Researcher: The target is nucleoside 2-deoxyribosyltransferase from Gammaproteobacteria.

Target sequence: MFNLLVMANGWSGRRDELALGRVYVDAALGPQWKTGDLPNFDLMRRLPAVFSPENSRFEPDQVARVGEITSTRLQGSNVVVEYRYDPDIPPIPLDDLMALAPALGIQVPRKGFGPFEHSHWAIKDADLFKVLLTEWRRPIRQPTVFQLATPQRVRPDLLSAMMPFAGFGPVWDAIQRAATANGMDSGRADNRWDHPAIIQDVVALIDEAAIVICDCTGKNANVFYEMGIAHSYGKEVIIITQNAADIPFDIAHLRHIRYLANDQGIAQLEVDLTARIRTLRT

Starting minibinder sequence: GKKKRSSEEIREIWREFQRQVEELWESGRPTYSDLFKAMKDFRRKLFGDDDDDFFSFLFFFWRIFFS

Co-folded model of the target and the binder:
């Protein structure tokens, strides 16, 4: 999901305002996106944003910018928006953004006024960064660290677990049984990163894996970093946790397996993992 | 850059990363983007600045492909 913000006179680069009546939240997205009769601006600020001018036939070099909304404030019948552009994402030519509209869930009519011809703010139910990376700009060069991560390095039968090390023996046993039930090998590394020599072994274990399990229990910083590596390598990640609040807020919507830290909860975890792994392999 | 890291330097970088993550959680429930800022700093300190430019781009965008 992302914010599309379109303005007639373009964007100042720091602070602007829109009429409150031009903020659109589709009721089909769920009740959380509204607070009473108002858009839930606090929740919407957590989404990435695209800041676009209105399309003008007399402006040859119009661009949109990707960024984040940093604050919102009601002022009479307007909403004041403070924002910041992402320095790592280049400006998007407006013609390119309009060509991406179908993939972004932006409905552009064949004739008449479309979303790029009027000032408004809307939430779109599309994965902005996935669309930008796969449809607009493929990486022109590969990082040297990752260019050797070819299909021949992936072990198609390897499931790797990134989890808290101490006190997770029964959880690890359940993961191993779920992997074996799917005809997979399983691997776990000592991820107590107080031993610098093990960092490369953890990276290799992620790089070789077909599936990566990440246990967010206890907000373990090493597990979050290892999950970040797995996502960066394009791995299938299964998120598990004993506590859903240990998952970062902006990815809590992703499919995850919650389990209780007892014998019955771990037995149920094995059942749920066995089913999830089978789904990913078919 | 190209700077090698001693084992003690690596432990110091790792302890700083842990502390940054703990501070983020103490101030409220962080976003994955907030945690990525700490992860980018940790990666840059471990492996140098040249890798950081490509890794931070891929790190930020690759997260989304597998949501």
């Amino acid at each position: 999901m992302f914010n599309l913000l379109v303005m007639a006179n373009g964007w100042s680069g720091r602070r602007d305002e829109l009429a409150l009546g031009r903020v659109y939240v589709d009721a089909a997205l769920g009740p959380q996106w509204k607070t009473g009769d108002l858009p839930n601006f606090d929740l919407m600020r957590r989404l990435p944003a695209v800041f676009s001018p209105e399309n003008s036939r007399f402006e040859p070099d119009q661009v949109a910018r990707v960024g984040e909304i940093t604050s919102t404030r009601l002022q009479g019948s307007n909403v004041v928006v403070e924002y910041r552009y992402d320095p790592d994402i280049p400006p998007i030519p407006l013609d390119d953004l309009m060509a991406l509209a179908p993939a972004l869930g932006i409905q552009v009519p064949r004739k008449g006024f479309g979303p790029f011809e009027h000032s408004h703010w809307a939430i779109k139910d599309a994965d902005l960064f996935k669309v930008l990376l796969t449809e607009w700009r493929r990486p022109i060069r590969q990082p040297t660290v990752f260019q050797l991560a070819t299909p021949q390095r992936v072990r198609p039968d390897l499931l790797s677990a990134m989890m808290p090390f101490a006190g997770f023996g029964p959880v690890w046993d359940a993961i191993q049984r779920a992997a074996t039930a799917n005809g997979m090998d399983s691997g776990r590394a000592d991820n107590r990163w107080d031993h610098p020599a093990i960092i490369q072994d953890v990276v290799a274990l992620i790089d070789e894996a077909a599936i990566v399990i990440c246990d967010c229990t206890g907000k373990n910083a090493n597990v979050f970093y290892e999950m970040g590596i797995a996502h960066s390598y394009g791995k299938e990640v299964i998120i598990i946790t004993q506590n859903a609040a240990d998952i970062p807020f902006d990815i809590a919507h992703l499919r995850h397996i919650r389990y209780l830290a007892n014998d019955q909860g771990i037995a149920q975890l094995e059942v749920d993992l066995t089913a999830r792994i089978r789904t990913l392999r078919t | 850059g190209k700077k090698k890291r001693s084992s003690e330097e690596i432990r110091e970088i790792w302890r700083e990363f842990q502390r940054q993550v703990e501070e983020l959680w103490e101030s409220g429930r962080p976003t994955y983007s907030d945690l990525f800022k700490a992860m980018k700093d940790f990666r840059r300190k471990l492996f140098g600045d040249d890798d950081d430019d490509f890794f931070s781009f891929l790190f930020f965008f690759w997260r989304i492909f597998f949501s």

Modeller: All structures and outcomes here are computed predictions, plausible but unconfirmed by measurement.

Researcher: What happens with R11->E, F17->V, F42->A and R43->K in the binder?

Modeller: The modelled interface deteriorates sharply, with no reliable placement of the binder. Originally, F17 in helix 1 rests on target A221 and Y225, and F42 in helix 2 on target W193 and Y225, while the arginines only graze the surface. Losing the aromatic rings is the likeliest cause.

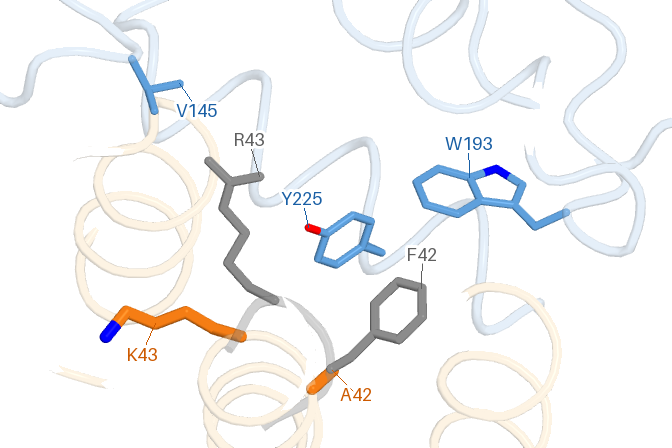
R43->K and F42->A are overlaid on the earlier pose near target V145, W193 and Y225, with old side chains gray, new ones orange and target residues blue. In every panel, a dashed line is a polar contact in that particular model; the text counts only contacts that most of the models share.

Researcher: Back on the starting design, what about F55->M and F57->V?

Modeller: That pair in helix 3 is expected to hurt. F55 lies against target F146, and F57 brushes target D88. Methionine may replace the ring contact poorly, but the variant's pose is too uncertain to tell.

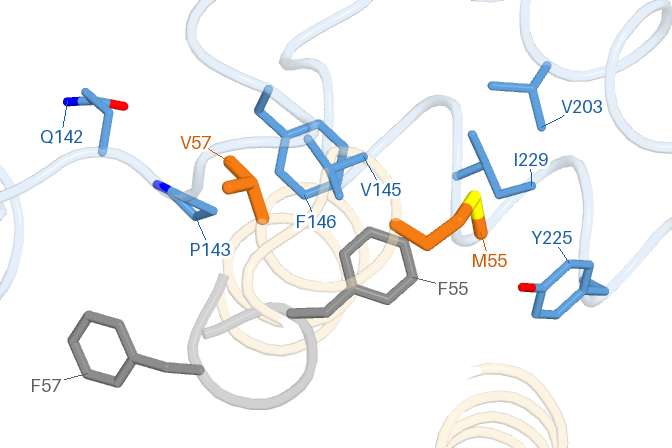
F55->M and F57->V appear on the earlier pose with target P143, V145 and F146.

Researcher: And W25->E with F66->A?

Modeller: They are predicted to be very harmful, leaving no dependable pose. W25 in helix 1 covers target K219, F224 and D246, whereas F66 has no stable partner. Trading a broad ring for a negative charge near that aspartate probably does the damage.

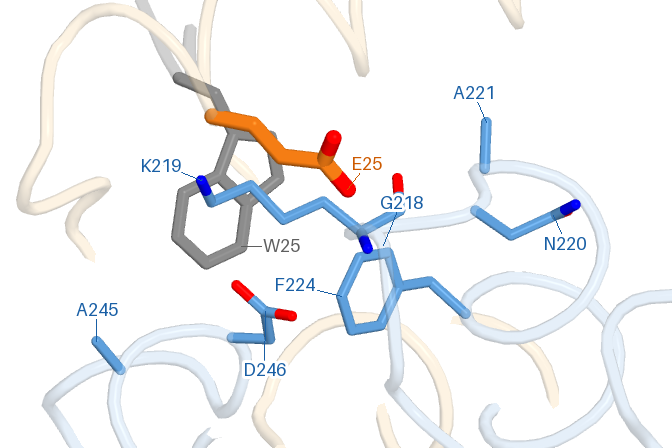
W25->E is superimposed on the earlier pose beside target K219, F224 and D246.

Researcher: How do R43->K and R63->Y fare?

Modeller: They are expected to hurt badly, and the binder's position becomes uncertain. R43 only skims target V145 and Y225, and R63 in helix 3 has no lasting contact, so the starting contacts don't explain this.

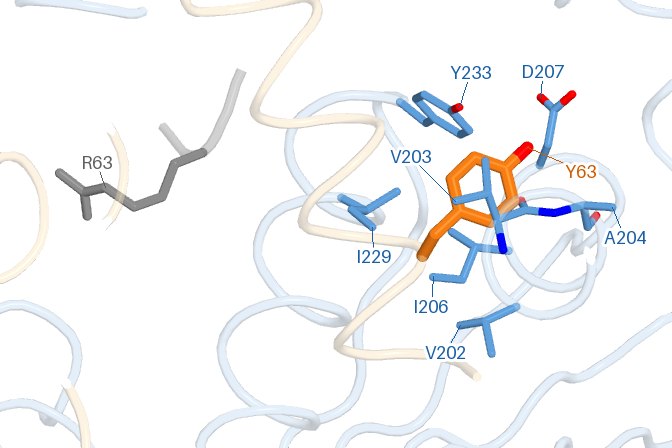
R63->Y is set on the earlier pose near target V203, I229 and Y233.

Researcher: What about F17->R and Q18->L in helix 1?

Modeller: The modelled interface deteriorates greatly, without a convincing pose. Q18 is marginal, but F17 sits against target A221 and Y225. A charged arginine plausibly suits that nonpolar contact poorly, though the leucine could also contribute.

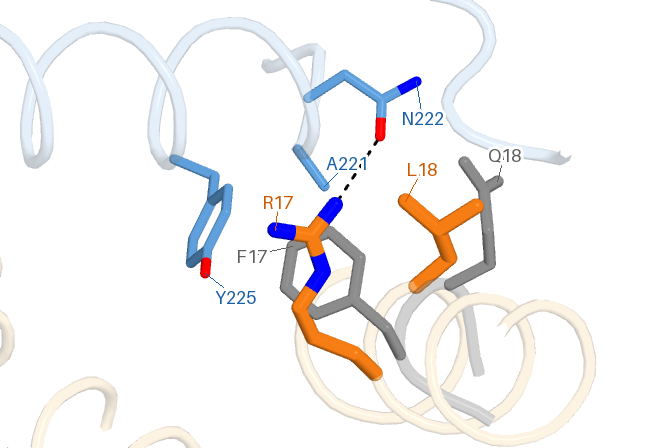
F17->R and Q18->L are shown with target A221, N222 and Y225.

Researcher: Suppose the substitutions are L46->Y and F65->Y.

Modeller: Together they are predicted to be very harmful. L46 in helix 2 lightly touches target I199, and F65 in helix 3 leans on target K130 and L133. Extra bulk or a buried hydroxyl might interfere, but there is no trustworthy pose to check.

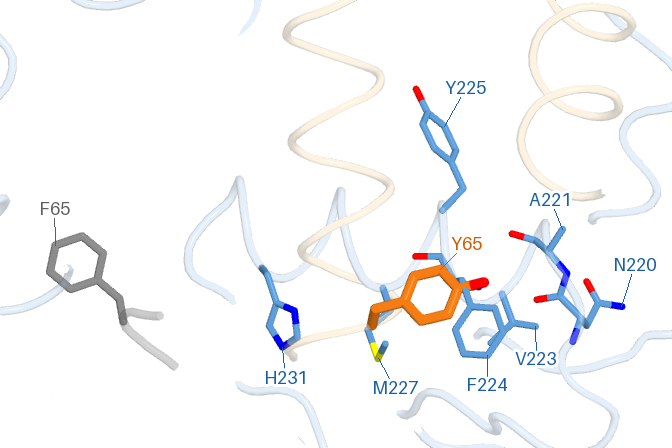
F65->Y is overlaid on the earlier pose among target F224, Y225 and M227.

Researcher: What do F54->L and I64->R do in helix 3?

Modeller: They are predicted to be harmless but bring no gain, so the start remains the best design so far. The binder shifts: position 54 trades packing against target R141 and P143 for a glancing contact with I140, and binder F55 leaves target F146. Position 64 still has no steady partner.

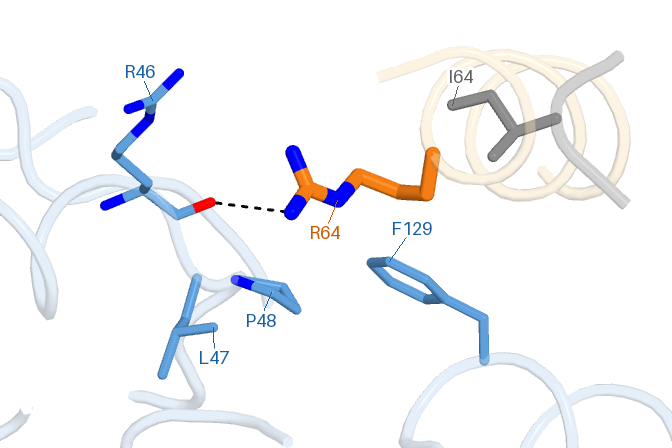
I64->R appears near target R46, L47, P48 and F129, with the old binder laid onto the new pose.

Researcher: What comes of I10->V and P30->V?

Modeller: The modelled interface deteriorates, and the binder has no settled position. I10 in helix 1 rests on target P196, and P30, in the loop that follows, forms a backbone-to-backbone hydrogen bond with target F249. Valine may reach less far at 10, or lack the proline rigidity that shapes the loop at 30.

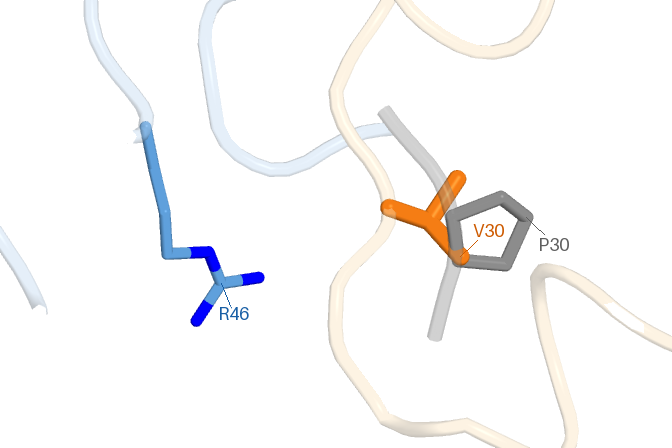
P30->V is shown near target R46.

Researcher: And F54->P, L58->F, I64->R and F65->Y together?

Modeller: The modelled interface improves greatly, making this the best design so far. In a shifted pose, P54 meets target I229 and Y233, Y65 moves to target L254, and F58 remains peripheral. R64 forms a salt bridge with target D127 and lies along F129 and K130, despite the lysine's like charge. Binder F55, F59 and F60 gain packing on target G228, D88 and L132, respectively. Since I64->R and F65->Y also occur in variants that bring no benefit, the gain probably depends on the combination reseating helix 3.

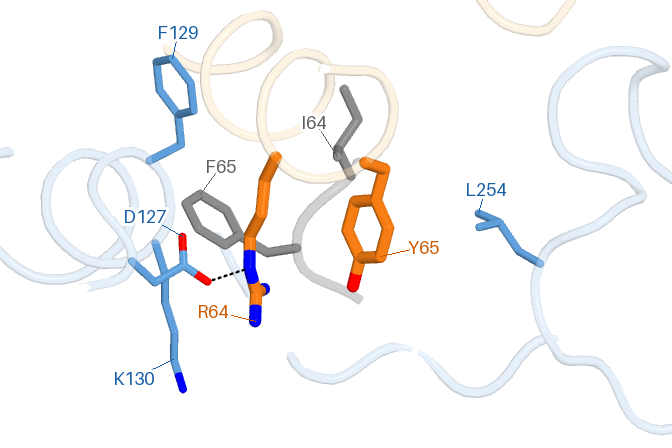
I64->R and F65->Y appear with target D127, F129, K130 and L254, with the old binder laid onto the new pose.

Researcher: Building on that, what about M39->S and R43->M in helix 2?

Modeller: These are expected to hurt considerably. Both positions still touch target Y225, but the short serine loses methionine's contact with target F224. The binder shifts, pulling its P54 off target Y233 and its F55 off target G228 and I229. Either substitution could be responsible.

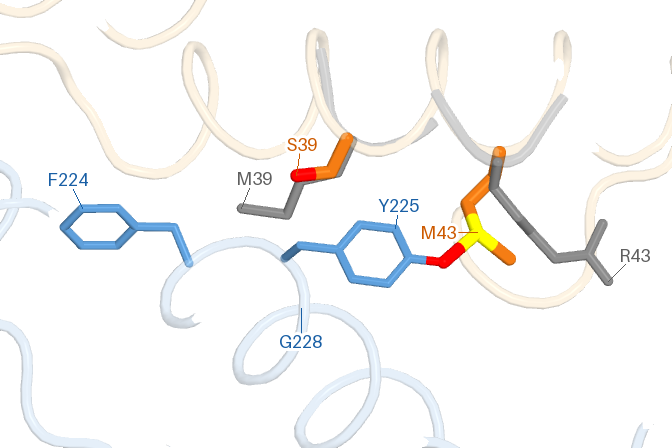
M39->S and R43->M are drawn with target F224, Y225 and G228.

Researcher: What if R43->M comes with K2->S instead?

Modeller: Again the modelled interface deteriorates sharply. S2, near the binder's N terminus, gains contact with target T144, and M43 stays against target Y225, but binder F57 and F66 lose target R137 and H253, respectively. The shared R43->M is suspect, although its own contacts don't show why.

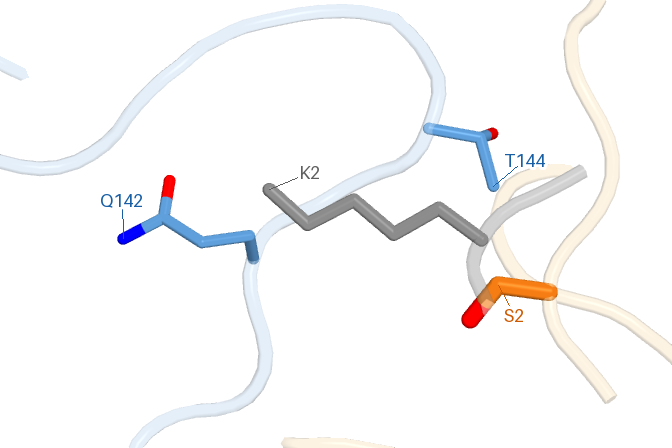
K2->S is shown near target Q142 and T144, with the old binder laid onto the new pose.

Researcher: How about Y32->F, F59->Y, F60->L and F61->T?

Modeller: That set is predicted to be harmful. Y32 in helix 2 hydrogen-bonds to target H231 and the backbone of M227 and G228. Phenylalanine, lacking the hydroxyl, keeps much of the packing but loses those bonds. In helix 3, L60 retains target I89 but gives up L132, L133 and W136, while Y59 leaves target D88 and T61 leaves target H231. The cost may be spread among them.

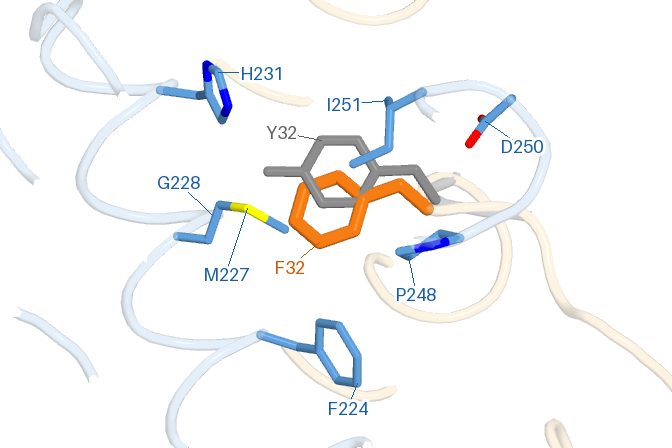
Y32->F is shown among target M227, G228, H231, P248 and D250.

Researcher: What follows from F55->L and R63->Q?

Modeller: The modelled interface deteriorates severely. L55 preserves packing against target Y225, G228 and I229. Neutral Q63, however, loses the arginine's salt bridges to target D86 and D88 and its contact with F129, which suggests that this acidic patch favors a positive partner.

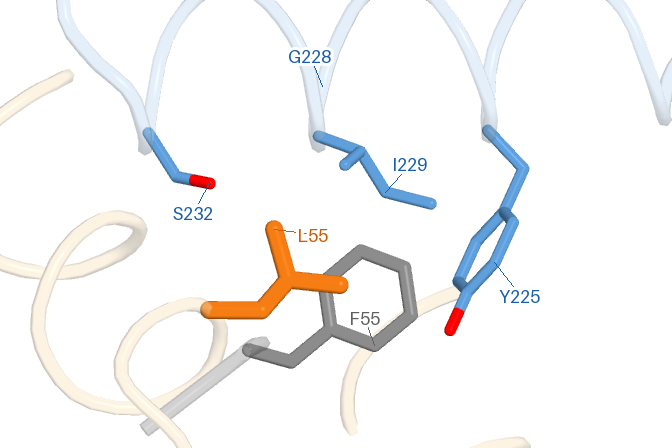
F55->L is drawn beside target Y225, G228, I229 and S232.

Researcher: And F17->Y with T31->S?

Modeller: This pair is expected to help, and both are carried forward. Y17 keeps the ring against target A221 and Y225 and adds a hydrogen bond to the A221 backbone. The earlier valine and arginine at 17 offer no such ring, which may explain the contrast. In the binder's loop, position 31 moves from target D250 to F249, so it may share the credit.

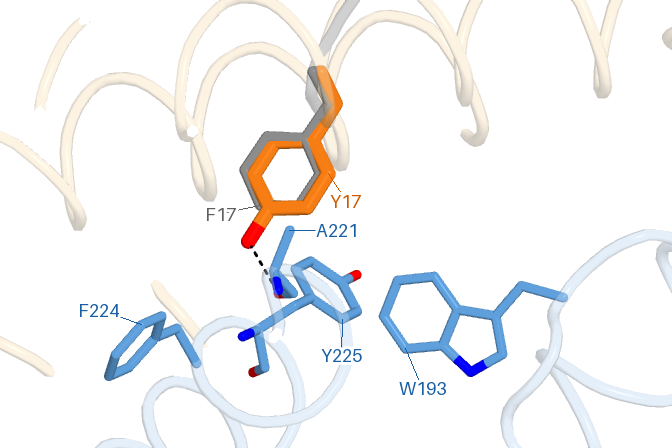
F17->Y appears with target W193, A221, F224 and Y225.

Researcher: From there, what about R29->E, P30->I, F58->Y and R63->D?

Modeller: They are predicted to be very harmful, and no clear pose emerges. In the loop, R29 hydrogen-bonds to the backbone of target A244 and I247, and P30 pairs backbone to backbone with target F249. F58 makes little contact. Reversing the charges probably disrupts the loop's hold and sets D63 against the target's acidic D86 and D88.

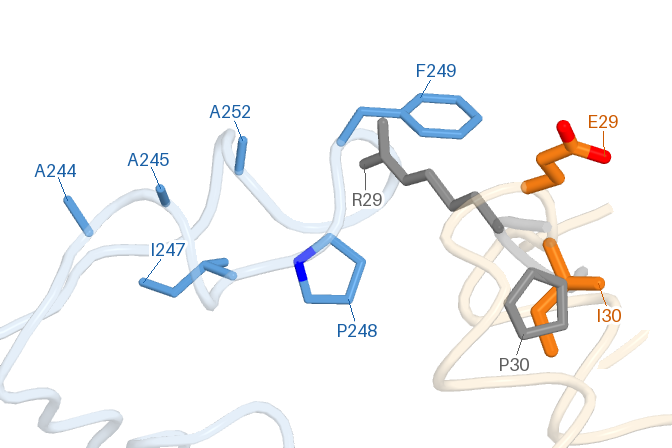
R29->E and P30->I are shown with target A244, A245, I247 and F249.

Researcher: How do W14->L and M39->V turn out?

Modeller: They are expected to hurt a great deal. L14 in helix 1 keeps target W193 but loses N222, and V39 keeps target Y225 but loses F224. Serine at 39 loses the same contact, suggesting that methionine's reach matters, though neither variant isolates it.

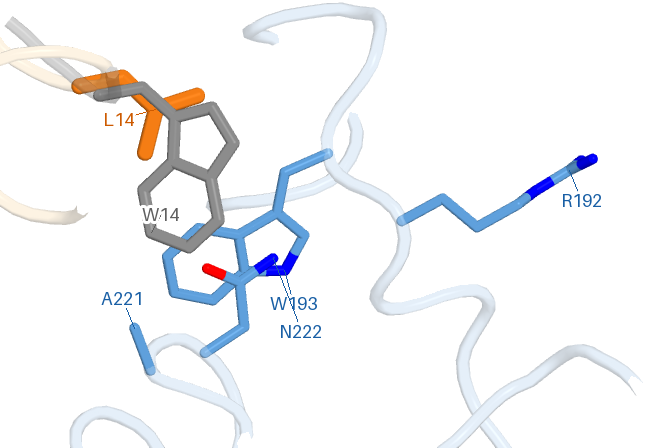
W14->L is drawn with target R192, W193, A221 and N222.

Researcher: What about S33->L and R43->H in helix 2?

Modeller: The modelled interface improves, and both are kept. H43 stays against target Y225 and adds a hydrogen bond to it, while position 33 still only grazes target D250. Binder L46 gains target I199, and binder F66 replaces Y65 against target L254. A compact polar ring may suit position 43 better than lysine or methionine, although its effect can't be separated from that of L33.

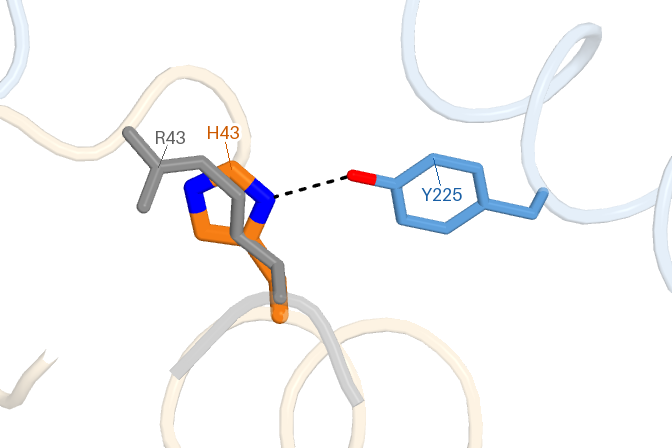
R43->H is shown beside target Y225.

Researcher: Which design is best overall?

Modeller: This one, whose modelled interface is confident and greatly improved over the start. It carries F17->Y, T31->S, S33->L, R43->H, F54->P, L58->F, I64->R and F65->Y.

Final sequence: GKKKRSSEEIREIWREYQRQVEELWESGRPSYLDLFKAMKDFHRKLFGDDDDDPFSFFFFFWRRYFS

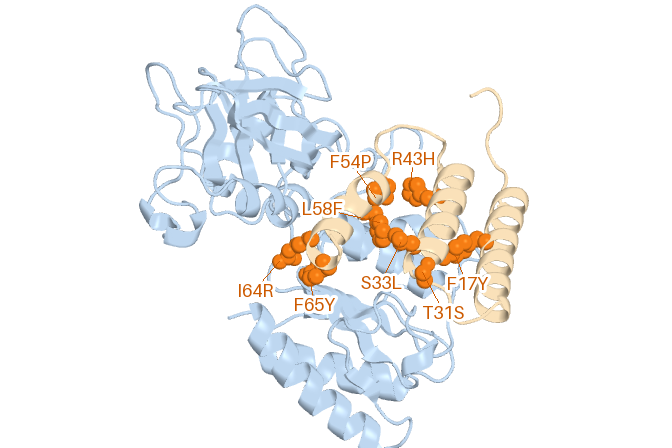
The whole final complex shows the target in pale blue and the binder in pale orange, with side chains that differ from the start as orange spheres.

Researcher: What does this target want from a binder?

Modeller: The predictions favor aromatics at binder positions 14, 17, 25 and 42, plus methionine's length at 39, covering the target surface around W193, A221, F224 and Y225. Rings that also hydrogen-bond suit binder positions 17, 32 and 43, and the loop's R29 and P30 hold the target backbone. In helix 3, the predictions favor P54 and F55 against target I229, F60 against target L132, L133 and W136, and arginines at 63 and 64 facing target D86, D88 and D127. Because the substitutions come in groups, these preferences are inferences. They argue against shrinking the large anchors, putting charges at 17 or 25, removing the Y32 hydroxyl, replacing P30, or neutralizing or reversing the charge at 63.